Side-chain replacements in a minibinder against an ASCH domain-containing protein

The target was an ASCH domain-containing protein with this sequence: MEHIMKLYASNFTSLANNNKTREYRLNDSKRRLIKPTDTIRFQKLPDYDEEVIAEVLKREDFPNWYSCYEKYFDEDFKERYRDVEEVVQNTYNGYYTEEETKENGCVVFTIKVLQKIKK

The starting minibinder had this sequence: GIHILKIGGKEALVSVEVIERKEDSVTVRVTQLNKGFNPNSVAMKLADYIENKLKEKGIKIKEIKIFFKPKQVEIEFKVEPELVDEVISLVKNN

Co-folded model of the target and the binder:
């Protein structure tokens, strides 16, 4: 099954430059539909002129950002952030509220890039 | 044909082979001949190089698709049907 997600240029470029990566999201109703072997079509905002199609290799559900960032800090965040608390605060400051995180939890998708498309 | 791409101050040598021709597209296989380069970076740089060379000739590419397969990378260039032979010529000659 194909799912659609949209990314602005900086986050899209980071995804496009790697063959395999982890995607961190609020585990809302839309994300709960995404299962291993499904594909995600990432569309570049605002012009939709580039896309990346990736396969979901694994999904991992966590109750909060602390738990998922602690697990993957050394691999995904160590070069950009001092510690896990800084990543969590960045998430609350720019992406998701603490309230909606408590309500939904979070999810980590391990993905593998299958295709890149430039229109 | 063999193409040389500059990536991060180094030169990647790539073999580019036409593996499929359709009415309005050309698909090439990209084989990296020397080590030390991220396959994703090589594919993106090659696609940009070919697109720019075609633009110098006034040829518009409608769509570029890069496929990351287990053992190889493939790139499909979609163009107007009358321009397919020009794309093939570029790939073979550099």
């Amino acid at each position: 099954m194909e799912h659609i997600m949209k990314l602005y240029a900086s986050n899209f470029t980071s995804l496009a430059n790697n063959n395999k990566t982890r995607e961190y999201r609020l585990n809302d109703s839309k994300r709960r539909l995404i299962k291993p072997t499904d594909t995600i079509r990432f569309q570049k905002l605002p012009d939709y002129d580039e896309e990346v199609i990736a396969e979901v290799l694994k999904r991992e559900d966590f109750p909060n950002w602390y738990s998922c960032y602690e697990k993957y800090f050394d691999e995904d965040f160590k070069e950009r952030y001092r510690d896990v608390e800084e990543v969590v605060q960045n998430t609350y400051n720019g992406y998701y509220t603490e309230e909606e995180t408590k309500e939904n939890g979070c999810v980590v998708f391990t993905i593998k890039v299958l295709q890149k498309i430039k229109k | 044909g063999i193409h040389i791409l500059k990536i991060g101050g180094k030169e990647a040598l790539v073999s580019v082979e036409v593996i499929e021709r359709k009415e309005d597209s050309v698909t090439v296989r990209v084989t990296q001949l020397n080590k030390g380069f991220n396959p994703n970076s090589v594919a993106m740089k090659l696609a940009d190089y070919i697109e720019n060379k075609l633009k110098e000739k006034g040829i518009k590419i409608k769509e570029i698709k890069i496929f990351f397969k287990p053992k190889q990378v493939e790139i499909e260039f979609k163009v107007e049907p009358e321009l397919v032979d020009e794309v093939i010529s570029l790939v073979k000659n550099n």

All structures and binding effects described here were predicted, not measured.

1. We began with F68M, in the binder's fourth strand, and the modelled interaction got much weaker. F68 had rested against target V113, L114 and K116, with a backbone hydrogen bond to L114. With methionine, the binder could not be placed reliably on the target. A flexible chain was probably a poor substitute for a broad, rigid ring on this largely nonpolar patch. The starting design remained the parent.

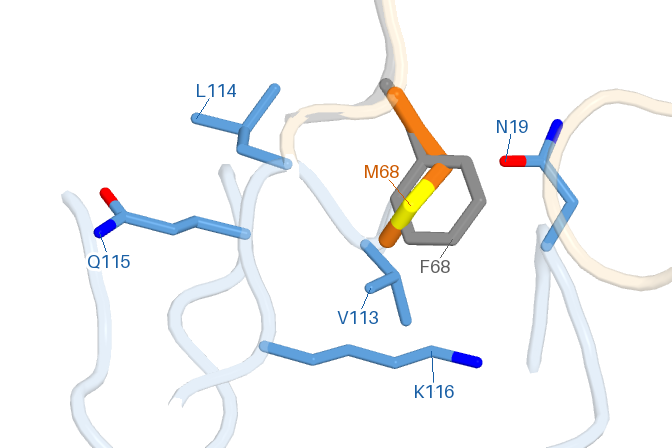
F68M is shown with the old side chain in gray, the new one in orange, and target N19, V113, L114, Q115 and K116 in blue. Here and below, any dashes link polar atoms that lie close in one sampled model; some don't hold up in repeat predictions, and the text doesn't count them.

2. I64D, on the same strand, also weakened the modelled interaction greatly. The backbone of I64 had been hydrogen-bonded to that of target K118, and the variant had no dependable binding position. Aspartate favors strands much less than isoleucine does, which may have disturbed this pairing. The parent kept I64.

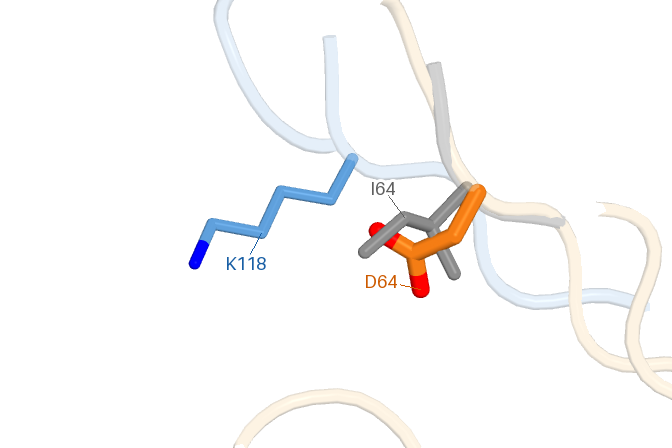
I64D is shown near target K118, with the variant laid onto the parent's pose.

3. With E51I, in the binder's first helix, the modelled interaction became far weaker. E51 had formed a salt bridge with target K118, which uncharged isoleucine could not do, and no convincing complex emerged. The negative charge seemed to matter beside this lysine, and E51 stayed.

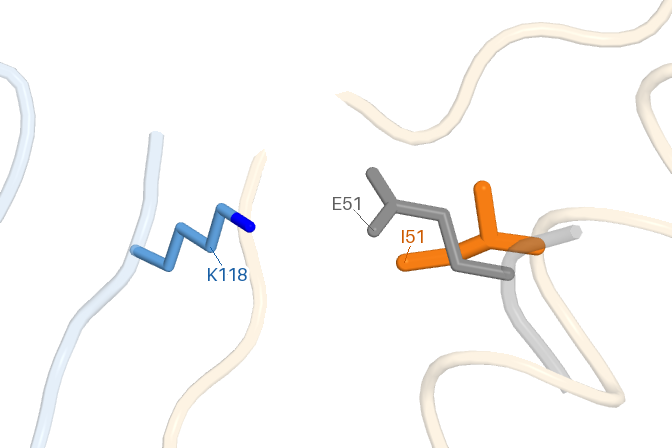
E51I is shown beside target K118.

4. N40E, also in the first helix, made the modelled interaction weaker. N40 had made hydrogen bonds to the backbone of target A16 and to target K116, whereas glutamate found no consistent partner. Asparagine's amide can both donate and accept hydrogen bonds, and a longer side chain that only accepts them probably suited the site less well. The variant was dropped.

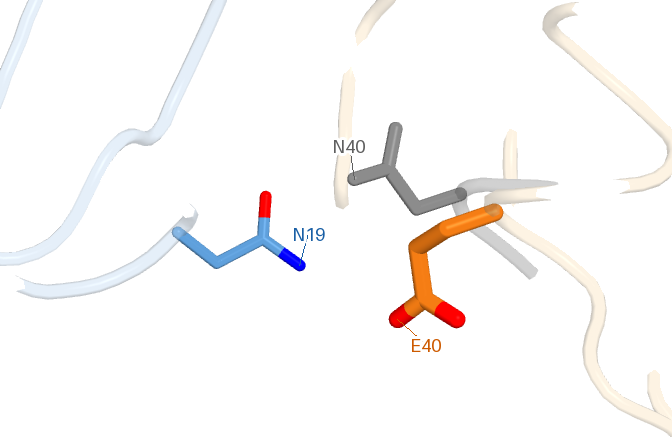
N40E is shown near target N19, with the old binder laid onto the new pose.

5. One helical turn along, M44Y gave a much weaker modelled interaction. M44 had lain against target K116, but with tyrosine the binder's placement became uncertain. The stiff ring may have been too bulky for a space that methionine could adapt to. The parent was unchanged.

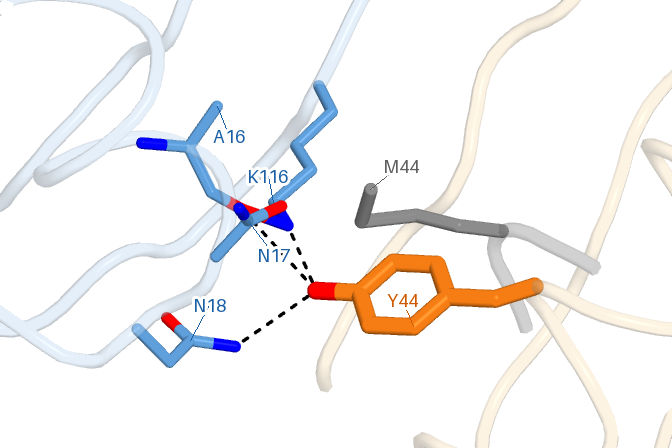
M44Y is shown with target A16, N17, N18 and K116.

6. Back on the fourth strand, E63K sharply weakened the modelled interaction. E63 had touched target I117, and the variant gave no trustworthy arrangement to compare. The replacement reversed a charge near target K118 and K119, so repulsion was a plausible cause, although E63 had formed no salt bridge. Glutamate was retained.

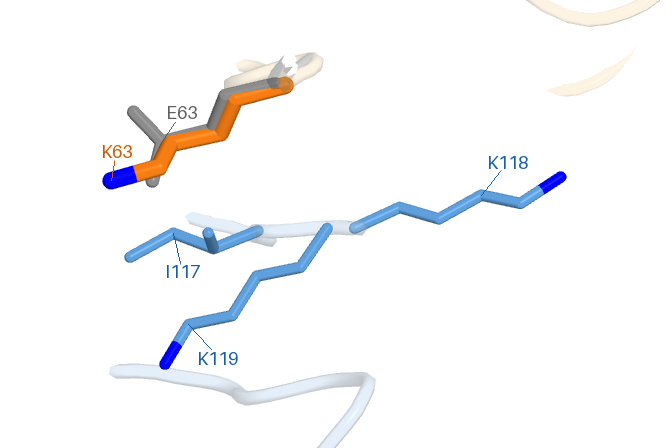
E63K is shown with target I117, K118 and K119.

7. K65R, two residues along, made the modelled interaction stronger. K65 had leaned on target I117. Arginine preserved that contact and added a hydrogen bond to target Q115. Its longer reach and additional hydrogen-bond donors probably explained the gain, since the charge was the same. This variant became the parent.

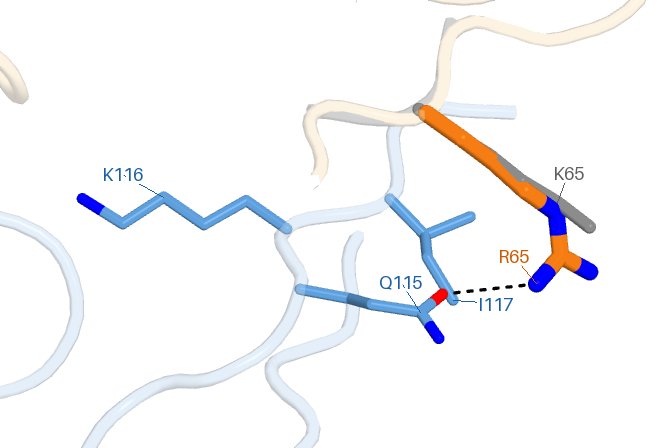
K65R is shown with target Q115, K116 and I117.

8. Next door, I64Y strengthened the modelled interaction greatly. Tyrosine kept the backbone hydrogen bond to target K118 and also lay against that residue, as a flat ring can along a lysine's hydrocarbon stem. Contacts shifted elsewhere too. Binder N38 and S41 gained hydrogen bonds to target N17, while binder N40 settled against N17 but lost its hydrogen bonds to that residue's backbone and to target K116. Binder E63 lost touch with target I117. The benefit may have come from both the ring and this wider adjustment. The new parent carried I64Y/K65R.

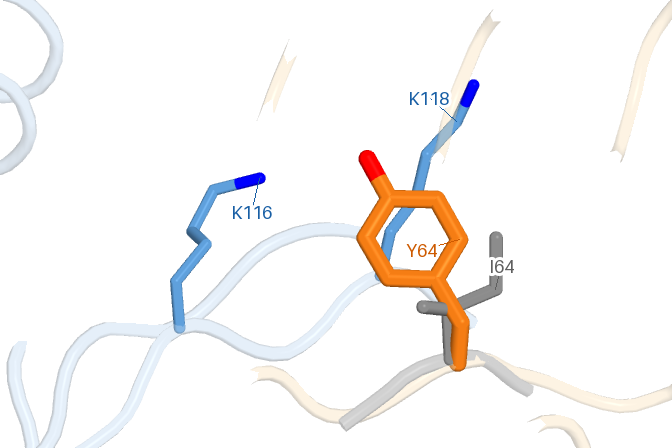
I64Y is shown beside target K116 and K118.

9. After I66Q, on the same strand, the modelled interaction was far weaker. I66 had both nestled against target K116 and paired with its backbone. The variant could not be positioned with any certainty. A nonpolar, strand-favoring side chain likely supported that pairing better than flexible, polar glutamine did, and I66 stayed.

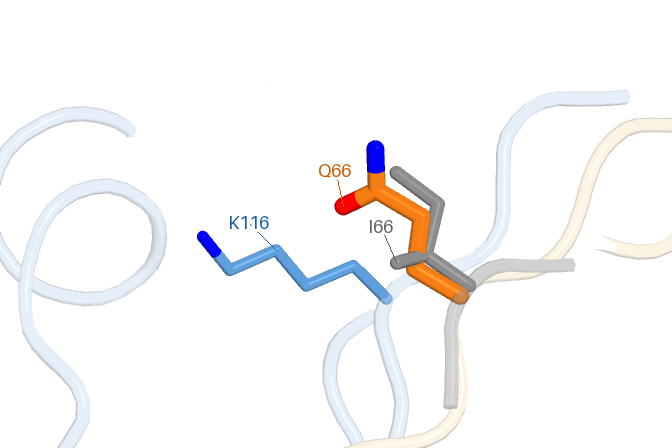
I66Q is shown beside target K116.

10. In the first helix, M44I produced a stronger modelled interaction. In the parent, M44 had touched target A16, N17 and K116, and isoleucine kept only A16 and K116. However, binder N38 gained a hydrogen bond to target N19, binder N40 met target N18, and binder Y64 gained a hydrogen bond to target K116. A shorter nonpolar side chain may have let its neighbors seat more closely. M44I/I64Y/K65R became the parent.

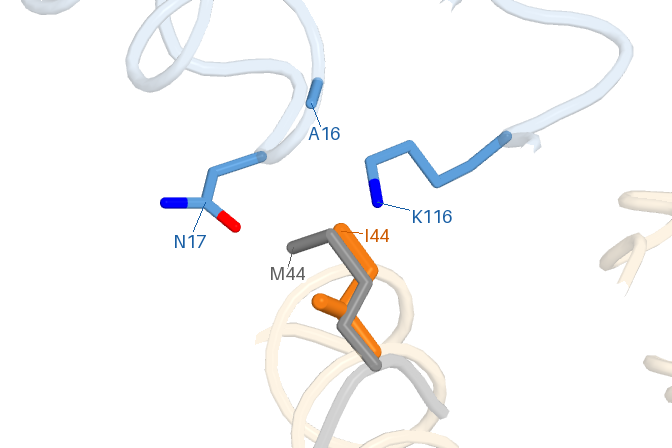
M44I is shown with target A16, N17 and K116.

11. K62Q, on the fourth strand, left the modelled interaction essentially unchanged. Lysine and glutamine alike only grazed target K119, which suggested that a positive charge contributed little at this edge of the interface. The parent kept K62.

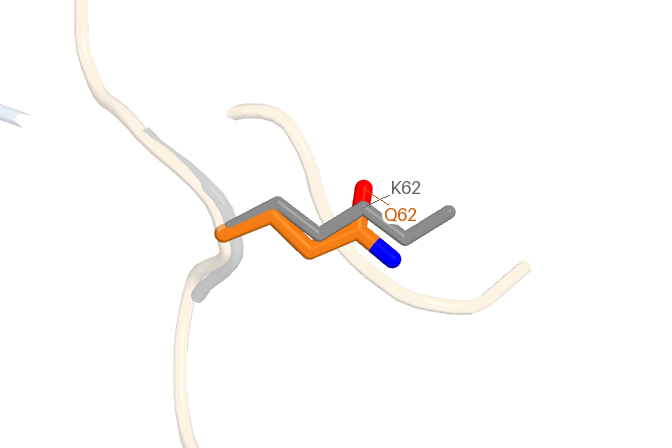
K62Q is shown with no target residue close enough to be drawn.

12. At the same position, K62R weakened the modelled interaction. Arginine, too, scarcely reached target K119. Binder E51 gained packing against target K118, but hydrogen bonds disappeared from binder N38 to target N17 and N19, and from binder N40 to target A16. Those losses may account for the result, though the local contacts did not explain them. The replacement was not kept.

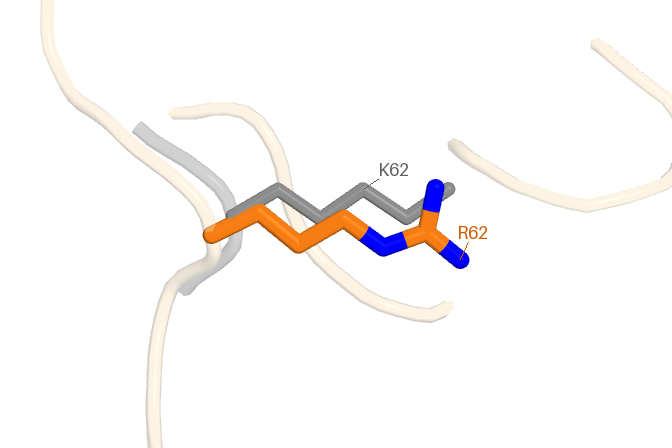
K62R is shown without target residues, as none lay near enough to be drawn.

13. I44W, in the first helix, left the modelled interaction much weaker. Tryptophan still touched target A16 and K116, as isoleucine had. Yet binder N38 lost its hydrogen bond to target N19, and binder N40 lost both its hydrogen bond to target A16 and its packing against target N17. Together with the earlier tyrosine here, this suggested that large rings kept the helix from seating properly. I44 remained.

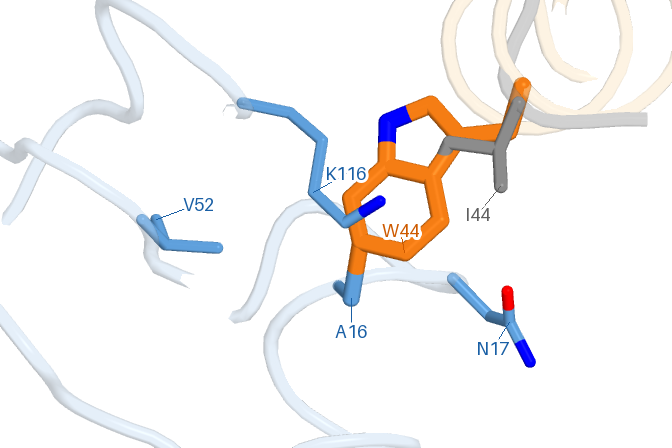
I44W is shown with target A16, N17, V52 and K116.

14. The modelled interaction got weaker with Y64N, on the fourth strand. Asparagine maintained the backbone pairing with target K118 but lost tyrosine's packing there and its hydrogen bond to target K116. Also gone were the salt bridge from binder E51 to target K118, the hydrogen bond from binder N38 to target N19, and the packing of binder R65 against target Q115, although binder E63 regained target I117. Asparagine was probably too short to engage both lysines, and the variant was set aside.

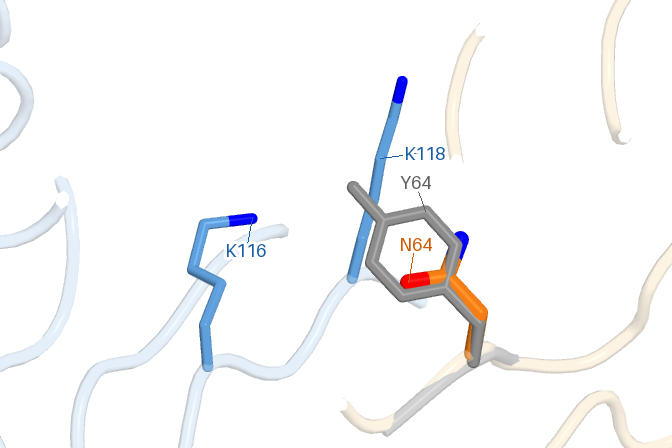
Y64N is shown beside target K116 and K118.

15. S41K, in the first helix, made no appreciable difference to the modelled interaction. Serine had been hydrogen-bonded to target N17, and lysine rested against that residue instead. One contact may have compensated for the other, or neither counted for much. S41 stayed in the parent.

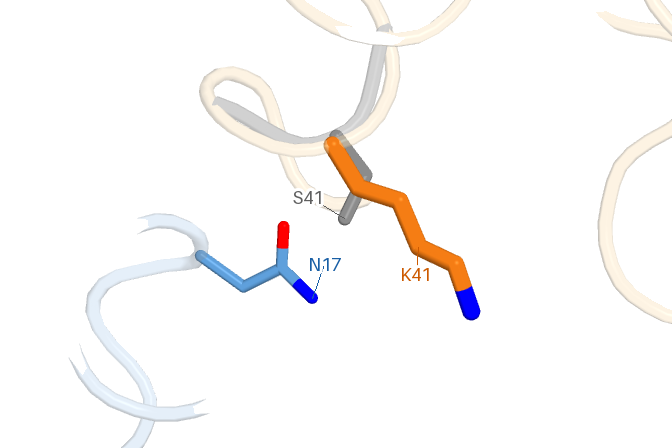
S41K is shown beside target N17.

16. Y64F removed only a hydroxyl from the fourth strand, and the modelled interaction became far weaker. Phenylalanine preserved the packing and backbone pairing with target K118, but the hydrogen bond to target K116 vanished. Binder N38 lost its hydrogen bond to target N19, and binder R65 its packing against target Q115. Binder N40 shifted its packing from target N18 to N19 and gained a hydrogen bond to the N18 backbone. The hydroxyl thus appeared important in this parent, though the contacts did not explain why phenylalanine fared worse than asparagine. Y64 was retained.

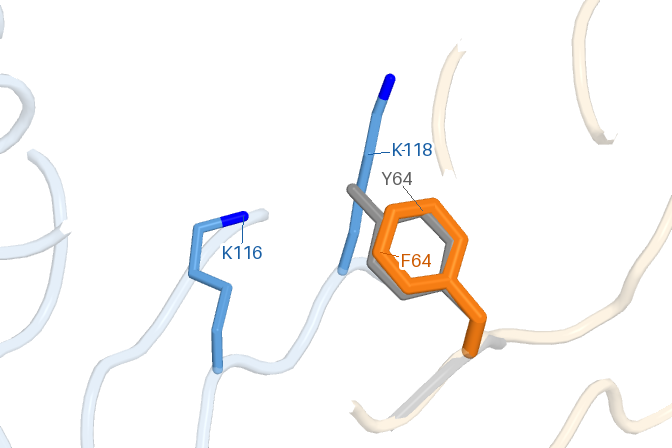
Y64F is shown beside target K116 and K118.

The best design overall was M44I/I64Y/K65R, with a confidently predicted interface and a much stronger modelled interaction than the starting design. Its sequence was: GIHILKIGGKEALVSVEVIERKEDSVTVRVTQLNKGFNPNSVAIKLADYIENKLKEKGIKIKEYRIFFKPKQVEIEFKVEPELVDEVISLVKNN

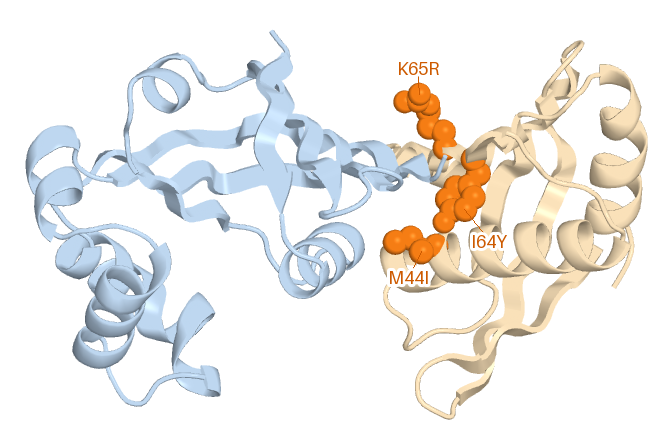
The whole final complex is shown with the target in pale blue, the binder in pale orange, and the side chains of M44I/I64Y/K65R as orange spheres.

So what did this target want from a binder? The predictions favored a strand whose positions 64, 66 and 68 paired with the backbone of target K118, K116 and L114. Along it, they preferred tyrosine at 64, offering a ring to one lysine and a hydroxyl to the other, and arginine at 65, reaching target Q115 and I117. Nonpolar isoleucine suited 66, and aromatic phenylalanine suited 68.

On the binder's helix, the predictions favored asparagine at 40 for the backbone of target A16, compact isoleucine at 44 against target A16 and K116, and an acid at 51, which joined binder D48 in salt bridges to target K118. Binder N38 added hydrogen bonds to target N17 and N19 from a loop, while binder position 41 tolerated lysine and 62 tolerated glutamine. The predictions argued against large rings at binder position 44, glutamate at 40, arginine at 62, lysine at 63 and glutamine at 66, and against giving up the acid at 51, the tyrosine at 64 or the ring at 68.